# Minibinder edits against a helix-turn-helix regulator

The target is a helix-turn-helix transcriptional regulator from Enterocloster clostridioformis, possibly a single domain of it.

Target sequence: MDEAASYIIDHYDESLSLKMISDHFYVDKCYLSRIFREASGFTVNEYINMIRIRHARELLSSSSMSITEVSESVGYETITYFVRVFNQHTQTSLSRYRKQYRLKNDF

Starting binder: MSEREREAARLRAAREMARRIFGNLRRLARENPGITPAQFRNLKRIFGFFFRVMYGPGMERHVRELEAQ

Predicted starting complex, target first:
Amino acid sequence: MDEAASYIIDHYDESLSLKMISDHFYVDKCYLSRIFREASGFTVNEYINMIRIRHARELLSSSSMSITEVSESVGYETITYFVRVFNQHTQTSLSRYRKQYRLKNDF
Amino acid sequence: MSEREREAARLRAAREMARRIFGNLRRLARENPGITPAQFRNLKRIFGFFFRVMYGPGMERHVRELEAQ
């Protein structure tokens, strides 16, 4: 583990981008994009969304934050886009996800 | 399924995915003479970073092992 990784972890919700990652790890941006897709099957942006949605799920399950507050906390500029990405990654809606978690916690 | 069981299953799947991705990366580095050893190490750090952020401390040991290979 090194300082570059720690820096990105501390700032991923505000400034995580292909450019930021390529700059911090000294890898050409276009090259990183190609290799990332070839190795993982996902684009860098798809992976950033996976990270953000993972954190959104944690906030929804562990807090009473509003949907707007969660969206902003994980780095999305608009709630409409956040909702779309969330539905794509979880195969459910934000309301259904939070309801499932509340029922579980109430038990 | 319990919360602990879901977390364990998620981590098992993540470890398998990490093995596959790091294996793919090693193969690509072998097959592409333009990838320097330094670039290969940095690519491993990038994927290690994503797995650590995505799956948390439960992946730390596994990611370190893969990065060392």

Structures and binding effects here are computational predictions, not experimental measurements.

## Asn42 to Phe, Ile46 to Leu, Met54 to Val

On binder helix 2, Asn42 hydrogen-bonds to the backbone of target Phe25, Ile46 packs on target Ile21, Phe25, Leu32 and Phe36, and Met54 meets target Met50, Ile51 and Arg54. Swapping in these edits is predicted to make a stronger binder, which becomes the parent.

The pose shifts. Phe42 lies against target Ala4, Ile21 and Phe25, Leu46 moves to target Ile8, Phe36 and Tyr47, and Val54 keeps target Met50. Burying a ring among nonpolar side chains plausibly helps, though no edit is isolated.

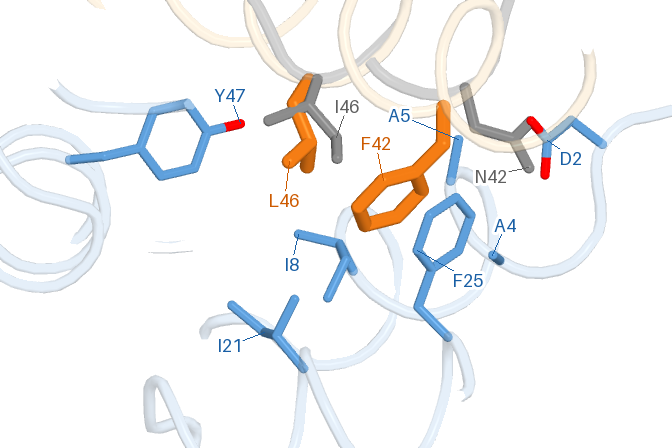
Ile46 to Leu and Asn42 to Phe near target Ile8, Ile21, Phe25 and Tyr47, with the old binder laid onto the new pose, old side chains gray, new ones orange and target residues blue. These views use one predicted model apiece and draw its polar contacts as dashes; only those that persist from model to model count as bonds in the text.

## Leu25 to Ile, Ala38 to Glu, Phe49 to Pro

Binder Leu25 rests on target Ala39, Ala38 grazes target Asp2, and Phe49 packs on target Ile9 and Ile51. Introducing these edits lowers predicted affinity, and the parent stays.

Pro49 touches target Ala5 and Ile9 but loses Ile51, while Ile25 and Glu38 contribute little contact. Proline probably also strains helix 2.

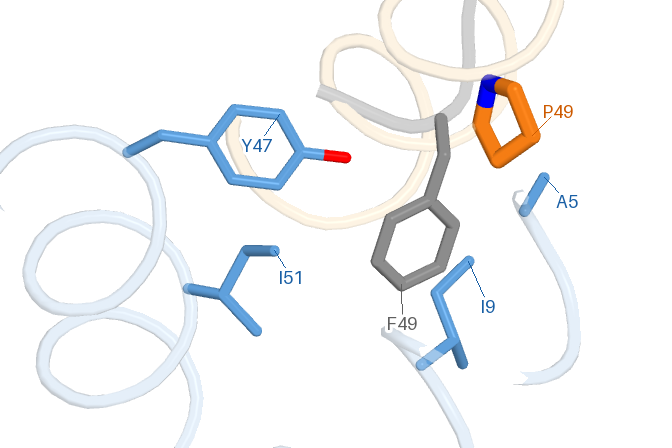
Phe49 to Pro near target Ala5, Ile9 and Ile51.

## Arg20 to Lys, Phe49 to Met, Val54 to Thr

Binder Arg20 has no steady partner, Phe49 covers target Ile9 and Ile51, and Val54 touches target Met50. These edits seem to diminish predicted affinity sharply.

The mutant has no reliable pose, so contacts cannot explain the loss.

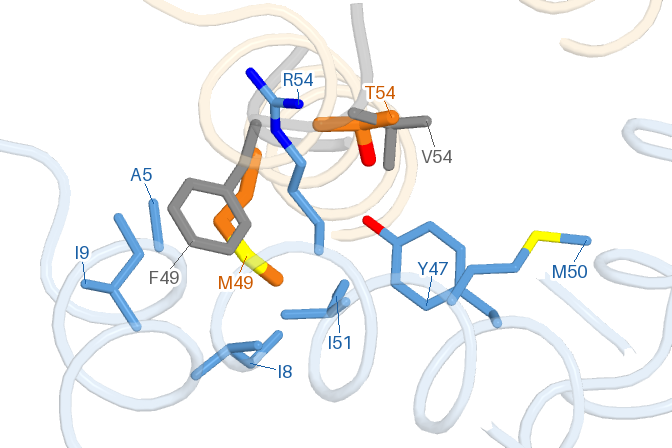
Phe49 to Met and Val54 to Thr near target Ile9, Met50 and Ile51.

## Leu28 to Val, Gln39 to Arg, Phe49 to Tyr

Binder Leu28 packs on target Glu38 and Ala39, Gln39 brushes target Val27, and Phe49 meets target Ile9 and Ile51. The swap is expected to leave a weaker binder.

Val28 trades target Ala39 for Ile35, Arg39 leans on target Val27, and Tyr49 keeps both isoleucines. A charge and a hydroxyl may be costly beside these nonpolar partners.

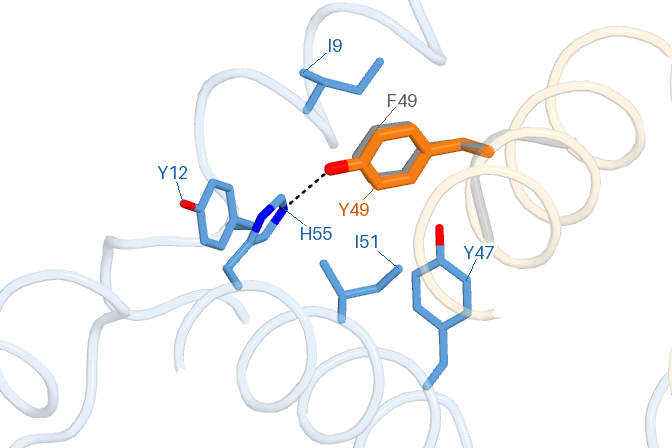
Phe49 to Tyr near target Ile9, Tyr12 and Ile51.

## Ile21 to Val, Asn24 to Arg, Phe49 to Arg

On binder helix 1, Ile21 touches target Ser40 and Asn24 hydrogen-bonds to the backbone of target Ala39; Phe49 lies on target Ile9 and Ile51. Introducing these edits greatly lowers predicted affinity.

No dependable pose emerges. Arginine between isoleucines is a likely liability, but the helix 1 edits could also be responsible.

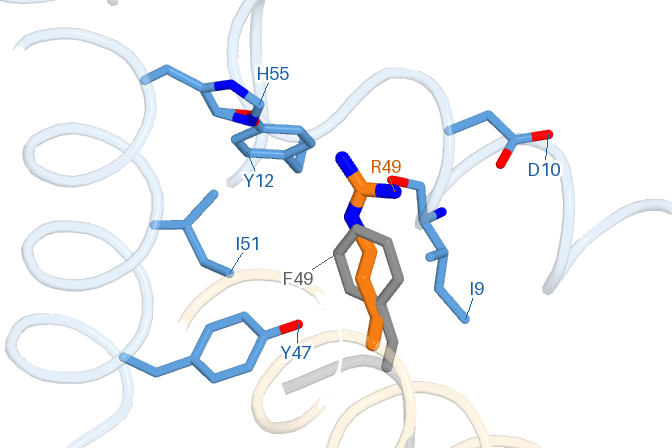
Phe49 to Arg near target Ile9, Asp10 and Ile51.

## Gln39 to Asp, Leu43 to Phe, Phe50 to Tyr

Binder Gln39 skims target Val27, Leu43 skims target Leu32, Ile35 and Phe36, and Phe50 packs on target Phe42, Tyr47 and Met50. The edits seem to leave predicted affinity intact and are not carried forward.

Asp39 hydrogen-bonds to target Tyr31, Phe43 packs on target Tyr31, Leu32 and Ile35, and Tyr50 keeps its partners. Packing lost at binder positions 42, 46 and 47 may offset the gains.

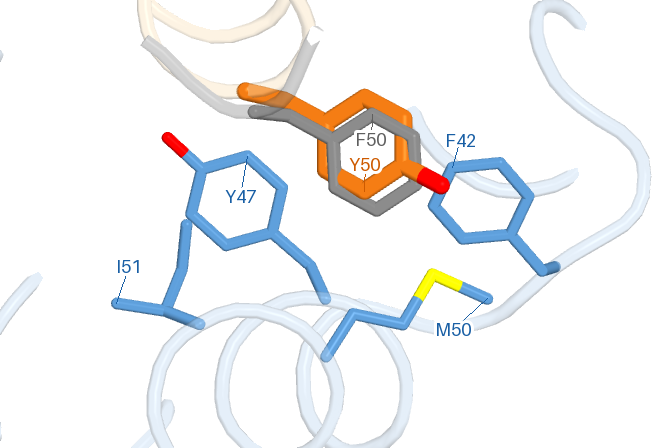
Phe50 to Tyr near target Phe42, Tyr47 and Met50.

## Arg20 to Lys, Ile35 to Phe, Val53 to Ile

Binder Arg20 is free, loop residue Ile35 touches target Tyr31 and Ile35, and Val53 meets target Ile51, Arg54 and His55. Swapping these in gives an about equally good binder by prediction, so the parent stays.

Phe35 adds a backbone hydrogen bond to target Tyr31, Ile53 loses target His55, and Lys20 remains free. Both contact sites apparently accommodate larger nonpolar groups.

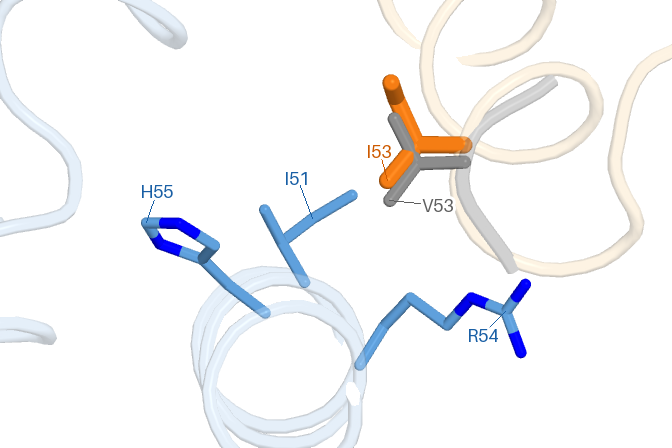
Val53 to Ile near target Ile51, Arg54 and His55.

## Ile21 to Ala, Asn24 to Asp, Arg45 to Lys

Binder Ile21 touches target Ser40, Asn24 bonds to the backbone of target Ala39, and Arg45 rests on target Ala5. Introducing these edits lowers computed affinity steeply.

The pose is too uncertain to read. Aspartate cannot normally donate a side-chain hydrogen bond as asparagine does, which is one possible cause.

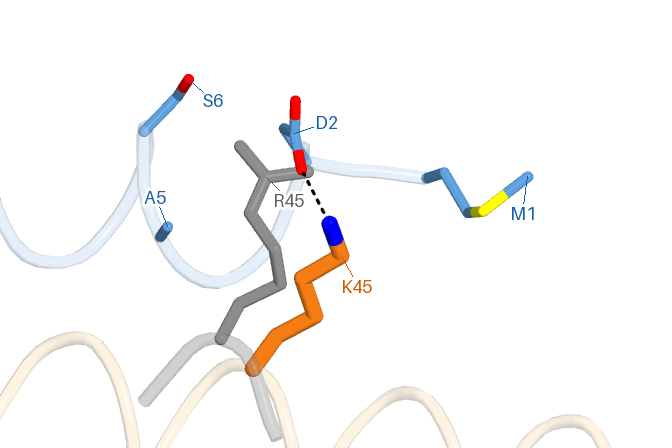
Arg45 to Lys near target Asp2, Ala5 and Ser6.

## Met1 to Ser, Gln39 to Leu, Phe49 to Ile

Binder Met1 makes no steady contact, Gln39 only grazes target Val27, and Phe49 packs on target Ile9 and Ile51. These edits seem to enhance predicted affinity greatly, and the mutant becomes the parent.

Leu39 packs on target Phe25 and Leu32, and Ile49 on target Ile9 and Tyr12, while Ser1 stays free. Binder Ala38 also reaches target Phe25, and Asn32 hydrogen-bonds to target Tyr31. Better nonpolar fit along helix 2 is the likely reason, though the credit cannot be divided.

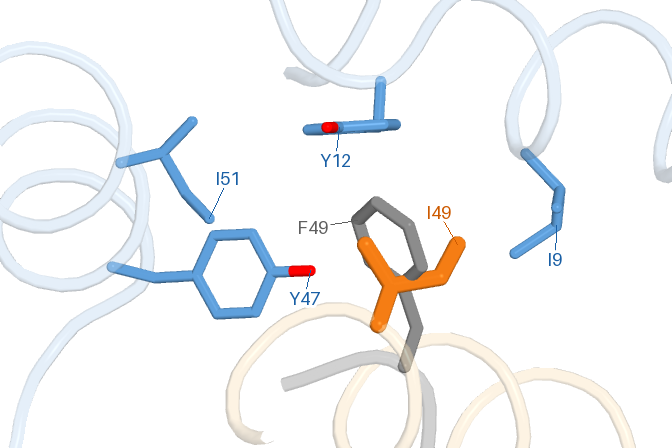
Phe49 to Ile near target Ile9, Tyr12 and Ile51.

## Asn24 to Arg, Val54 to Leu, Glu67 to Met

Binder Asn24 bonds to the backbone of target Ala39, Val54 touches target Met50, and Glu67 on helix 3 has no steady partner. Swapping these in is predicted to leave a weaker binder.

Arg24 bonds to the backbone of target Glu38 and Ala39, Leu54 adds target Tyr47 and Ile51, and Met67 stays free. Binder Phe47 loses target Phe42, but the contacts offer no clear explanation.

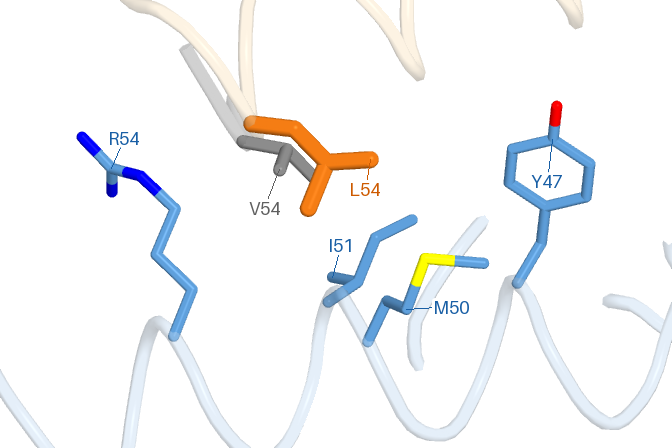
Val54 to Leu near target Tyr47, Met50 and Ile51.

## Ala9 to Glu, Thr36 to Ser, Val54 to Gln

Binder Ala9 and Thr36 lack steady contacts, and Val54 rests on target Met50. Introducing these edits keeps predicted affinity about level, and the parent stays.

Glu9 is free, Ser36 brushes target Phe25, and Gln54 hydrogen-bonds to the backbone of target Met50, perhaps compensating for the lost packing.

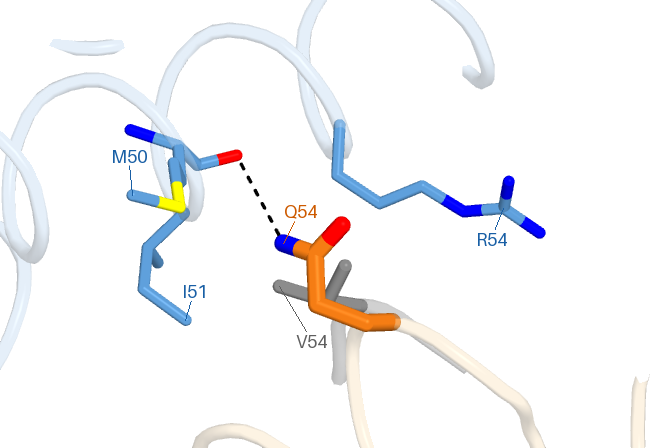
Val54 to Gln near target Met50, Ile51 and Arg54.

## Leu28 to Phe, Phe42 to Ile, Val54 to Leu

Binder Leu28 packs on target Ile35, Glu38 and Ala39, Phe42 sits among target Ala5, Ile8, Ile9, Ile21 and Phe25, and Val54 touches target Met50. The edits seem to diminish modelled affinity heavily.

Ile42 reaches only target Ala4 and Phe25, Phe28 keeps only target Glu38, and Leu54 adds target Arg54. Binder Ala38 and Leu39 also leave target Phe25. An underfilled pocket at binder position 42 is a likely contributor.

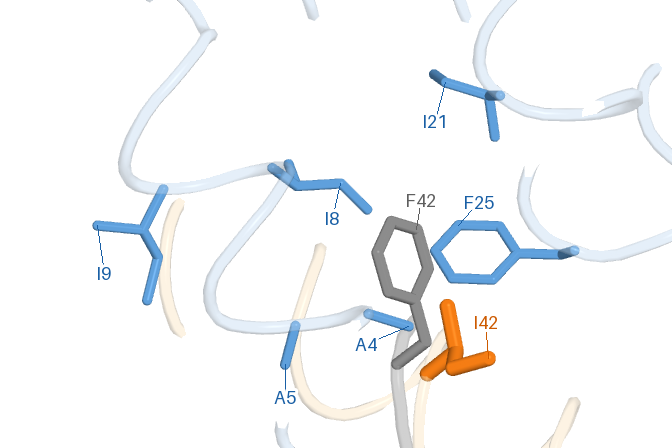
Phe42 to Ile near target Ala4, Ile8, Ile21 and Phe25.

## Asn24 to Tyr, Phe42 to Met, Phe50 to Tyr

Binder Asn24 bonds to target Ala39, Phe42 fills the pocket beside target Phe25, and Phe50 covers target Phe42, Tyr47 and Met50. The swap is predicted to leave a far weaker binder.

Met42 loses target Ala5, Ile8 and Ile9, and Tyr24 trades the backbone bond for one to target Glu38. Tyr50 keeps its partners and was tolerated earlier, so the other edits are the likelier causes.

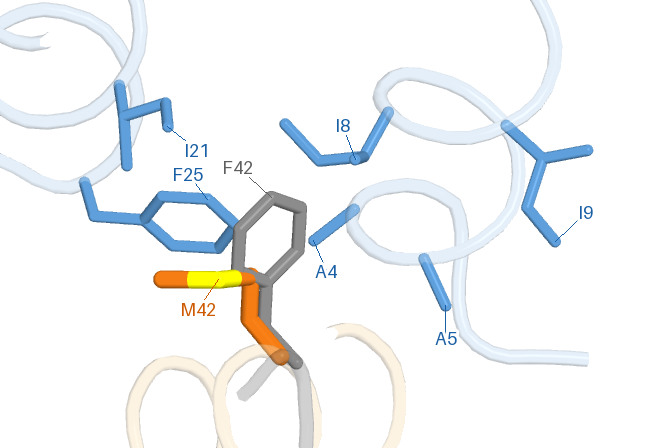
Phe42 to Met near target Ile8, Ile9, Ile21 and Phe25.

## Ile21 to Val, Arg45 to Gln, Phe50 to Lys

Binder Ile21 touches target Ser40, Arg45 lies on target Ile9, and Phe50 covers target Phe42, Tyr47 and Met50. Introducing these edits lowers expected affinity.

Val21 holds its contact, Gln45 disengages, and Lys50 loses target Phe42. Placing a charge on this nonpolar patch probably adds to the cost.

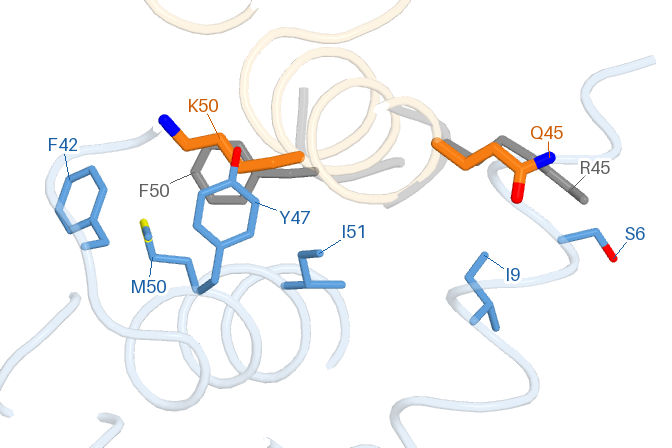
Phe50 to Lys and Arg45 to Gln near target Ile9, Phe42, Tyr47 and Met50.

## Ile21 to Leu, Asn24 to Phe, Leu39 to Phe

Binder Ile21 and Asn24 meet target Ser40 and Ala39 respectively, and Leu39 packs on target Phe25 and Leu32. These edits seem to diminish predicted affinity severely.

No trustworthy pose remains. Phe24 has no hydrogen-bonding side chain and Phe39 may crowd its site, but both explanations are conjecture.

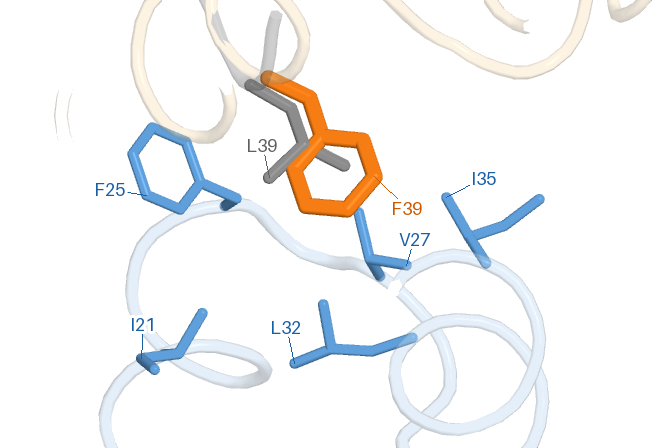
Leu39 to Phe near target Phe25, Val27 and Leu32.

## Glu3 to Lys, Ile21 to Ala, Phe47 to Leu

Binder Glu3 is free, Ile21 touches target Ser40, and Phe47 spans target Phe36, Ser40, Phe42 and Tyr47. Swapping these in should leave a weaker binder, by prediction.

Lys3 stays free, Ala21 hardly reaches the target, and Leu47 loses target Ser40 and Phe42. The smaller side chains probably leave the area around target Ser40 poorly covered.

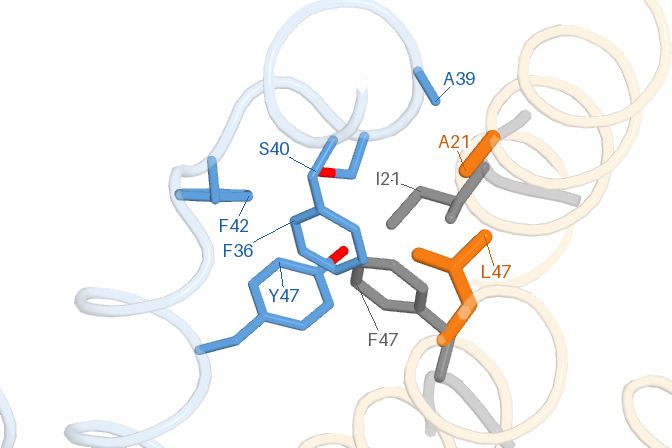
Phe47 to Leu and Ile21 to Ala near target Phe36, Ser40 and Phe42.

## Asn32 to His, Phe47 to Trp, Phe50 to Leu

Binder Asn32 hydrogen-bonds to target Tyr31, while Phe47 and Phe50 share target Phe42 and Tyr47. Introducing these edits keeps computed affinity roughly unchanged, and the parent stays.

His32 preserves the bond, Trp47 extends to target Met50, and Leu50 trades target Phe42 for Ile51. The larger ring may make up for its smaller neighbor.

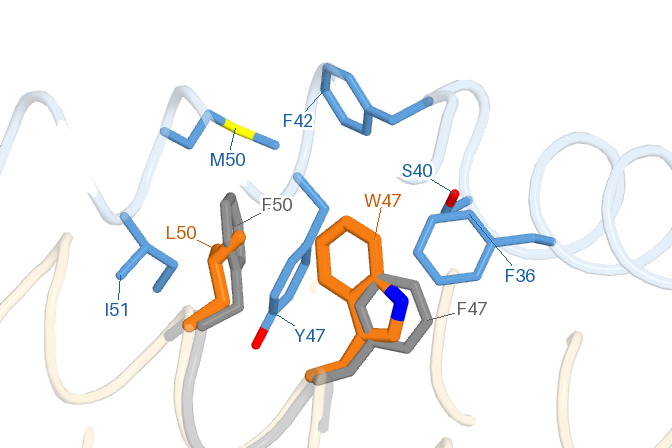
Phe47 to Trp and Phe50 to Leu near target Phe42, Tyr47, Met50 and Ile51.

## Asn24 to Arg, Ile35 to Val, Phe42 to His

Binder Asn24 bonds to target Ala39, Ile35 touches target Ile35, and Phe42 occupies the pocket beside target Phe25. The edits seem to diminish predicted affinity greatly.

Val35 keeps its contact, but Arg24 loses the hydrogen bond and His42 retains only target Phe25. Binder Arg45 and Ile49 both leave target Ile9. A smaller, polar ring probably suits this hydrophobic pocket poorly.

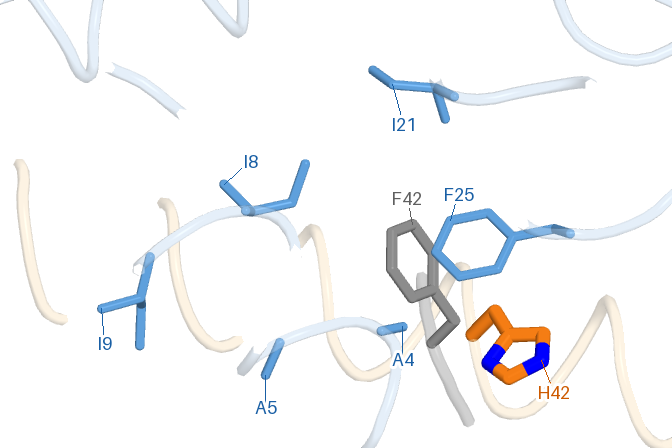
Phe42 to His near target Ile8, Ile9, Ile21 and Phe25.

## Ile21 to Ser, Arg45 to Val, Phe50 to Met

Binder Ile21 touches target Ser40, Arg45 meets target Ile9, and Phe50 covers target Phe42, Tyr47 and Met50. Swapping these in is expected to leave a weaker binder.

Val45 keeps its partner, Ser21 makes only glancing contact, and Met50 retains just target Tyr47. Binder Phe47 also leaves target Phe42, whose lost coverage may explain the decline.

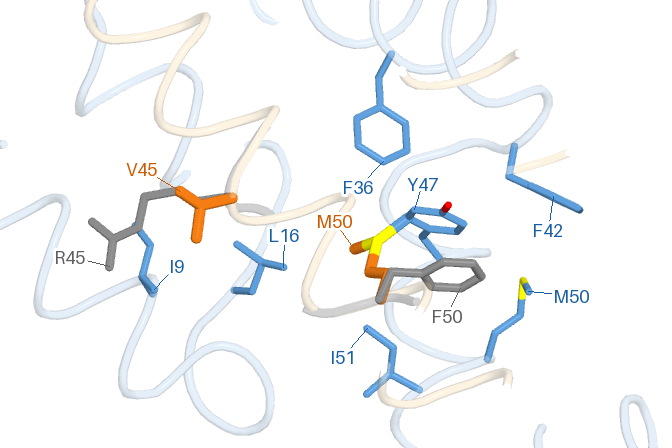
Phe50 to Met and Arg45 to Val near target Ile9, Phe42, Tyr47 and Met50.

## The resulting design

The best design carries Ser1, Leu39, Phe42, Leu46, Ile49 and Val54. It is predicted to bind far better than the starting binder, with a confidently modelled interface.

Final binder: SSEREREAARLRAAREMARRIFGNLRRLARENPGITPALFRFLKRLFGIFFRVVYGPGMERHVRELEAQ

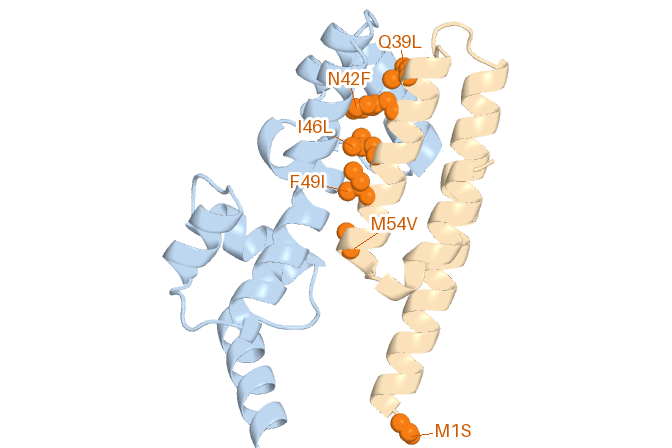
The whole final complex, with the target pale blue, the binder pale orange and side chains that differ from the start as orange spheres.

## What this target wants

The predictions favor a largely hydrophobic face on binder helix 2, although edits always came in groups, so each preference is an inference. Phe42 fills the pocket formed by target Ala5, Ile8, Ile9, Ile21 and Phe25; mutants with Ile, Met or His there all fare far worse. Binder Leu39 covers target Phe25 and Leu32, Leu46 meets target Ile9, Leu16 and Tyr47, and Ile49 fits against target Ile9 and Tyr12. At binder positions 47 and 50, the predictions favor enough nonpolar bulk to cover target Phe42 and Tyr47, whether Phe with Phe or Trp with Leu. Binder position 54 accepts Val or Gln.

On binder helix 1, they favor keeping Ile21, Asn24 and Leu28 against target Glu38 to Ser40, with Asn24 bonding to the backbone. Every mutant that alters one of these scores as a weaker predicted binder. They disfavor proline within helix 2, positive charges at binder positions 49 and 50, and smaller side chains that uncover the target's aromatic residues. Extra contacts around target Tyr31 or Met50 do not, by their mere presence, signal higher predicted affinity.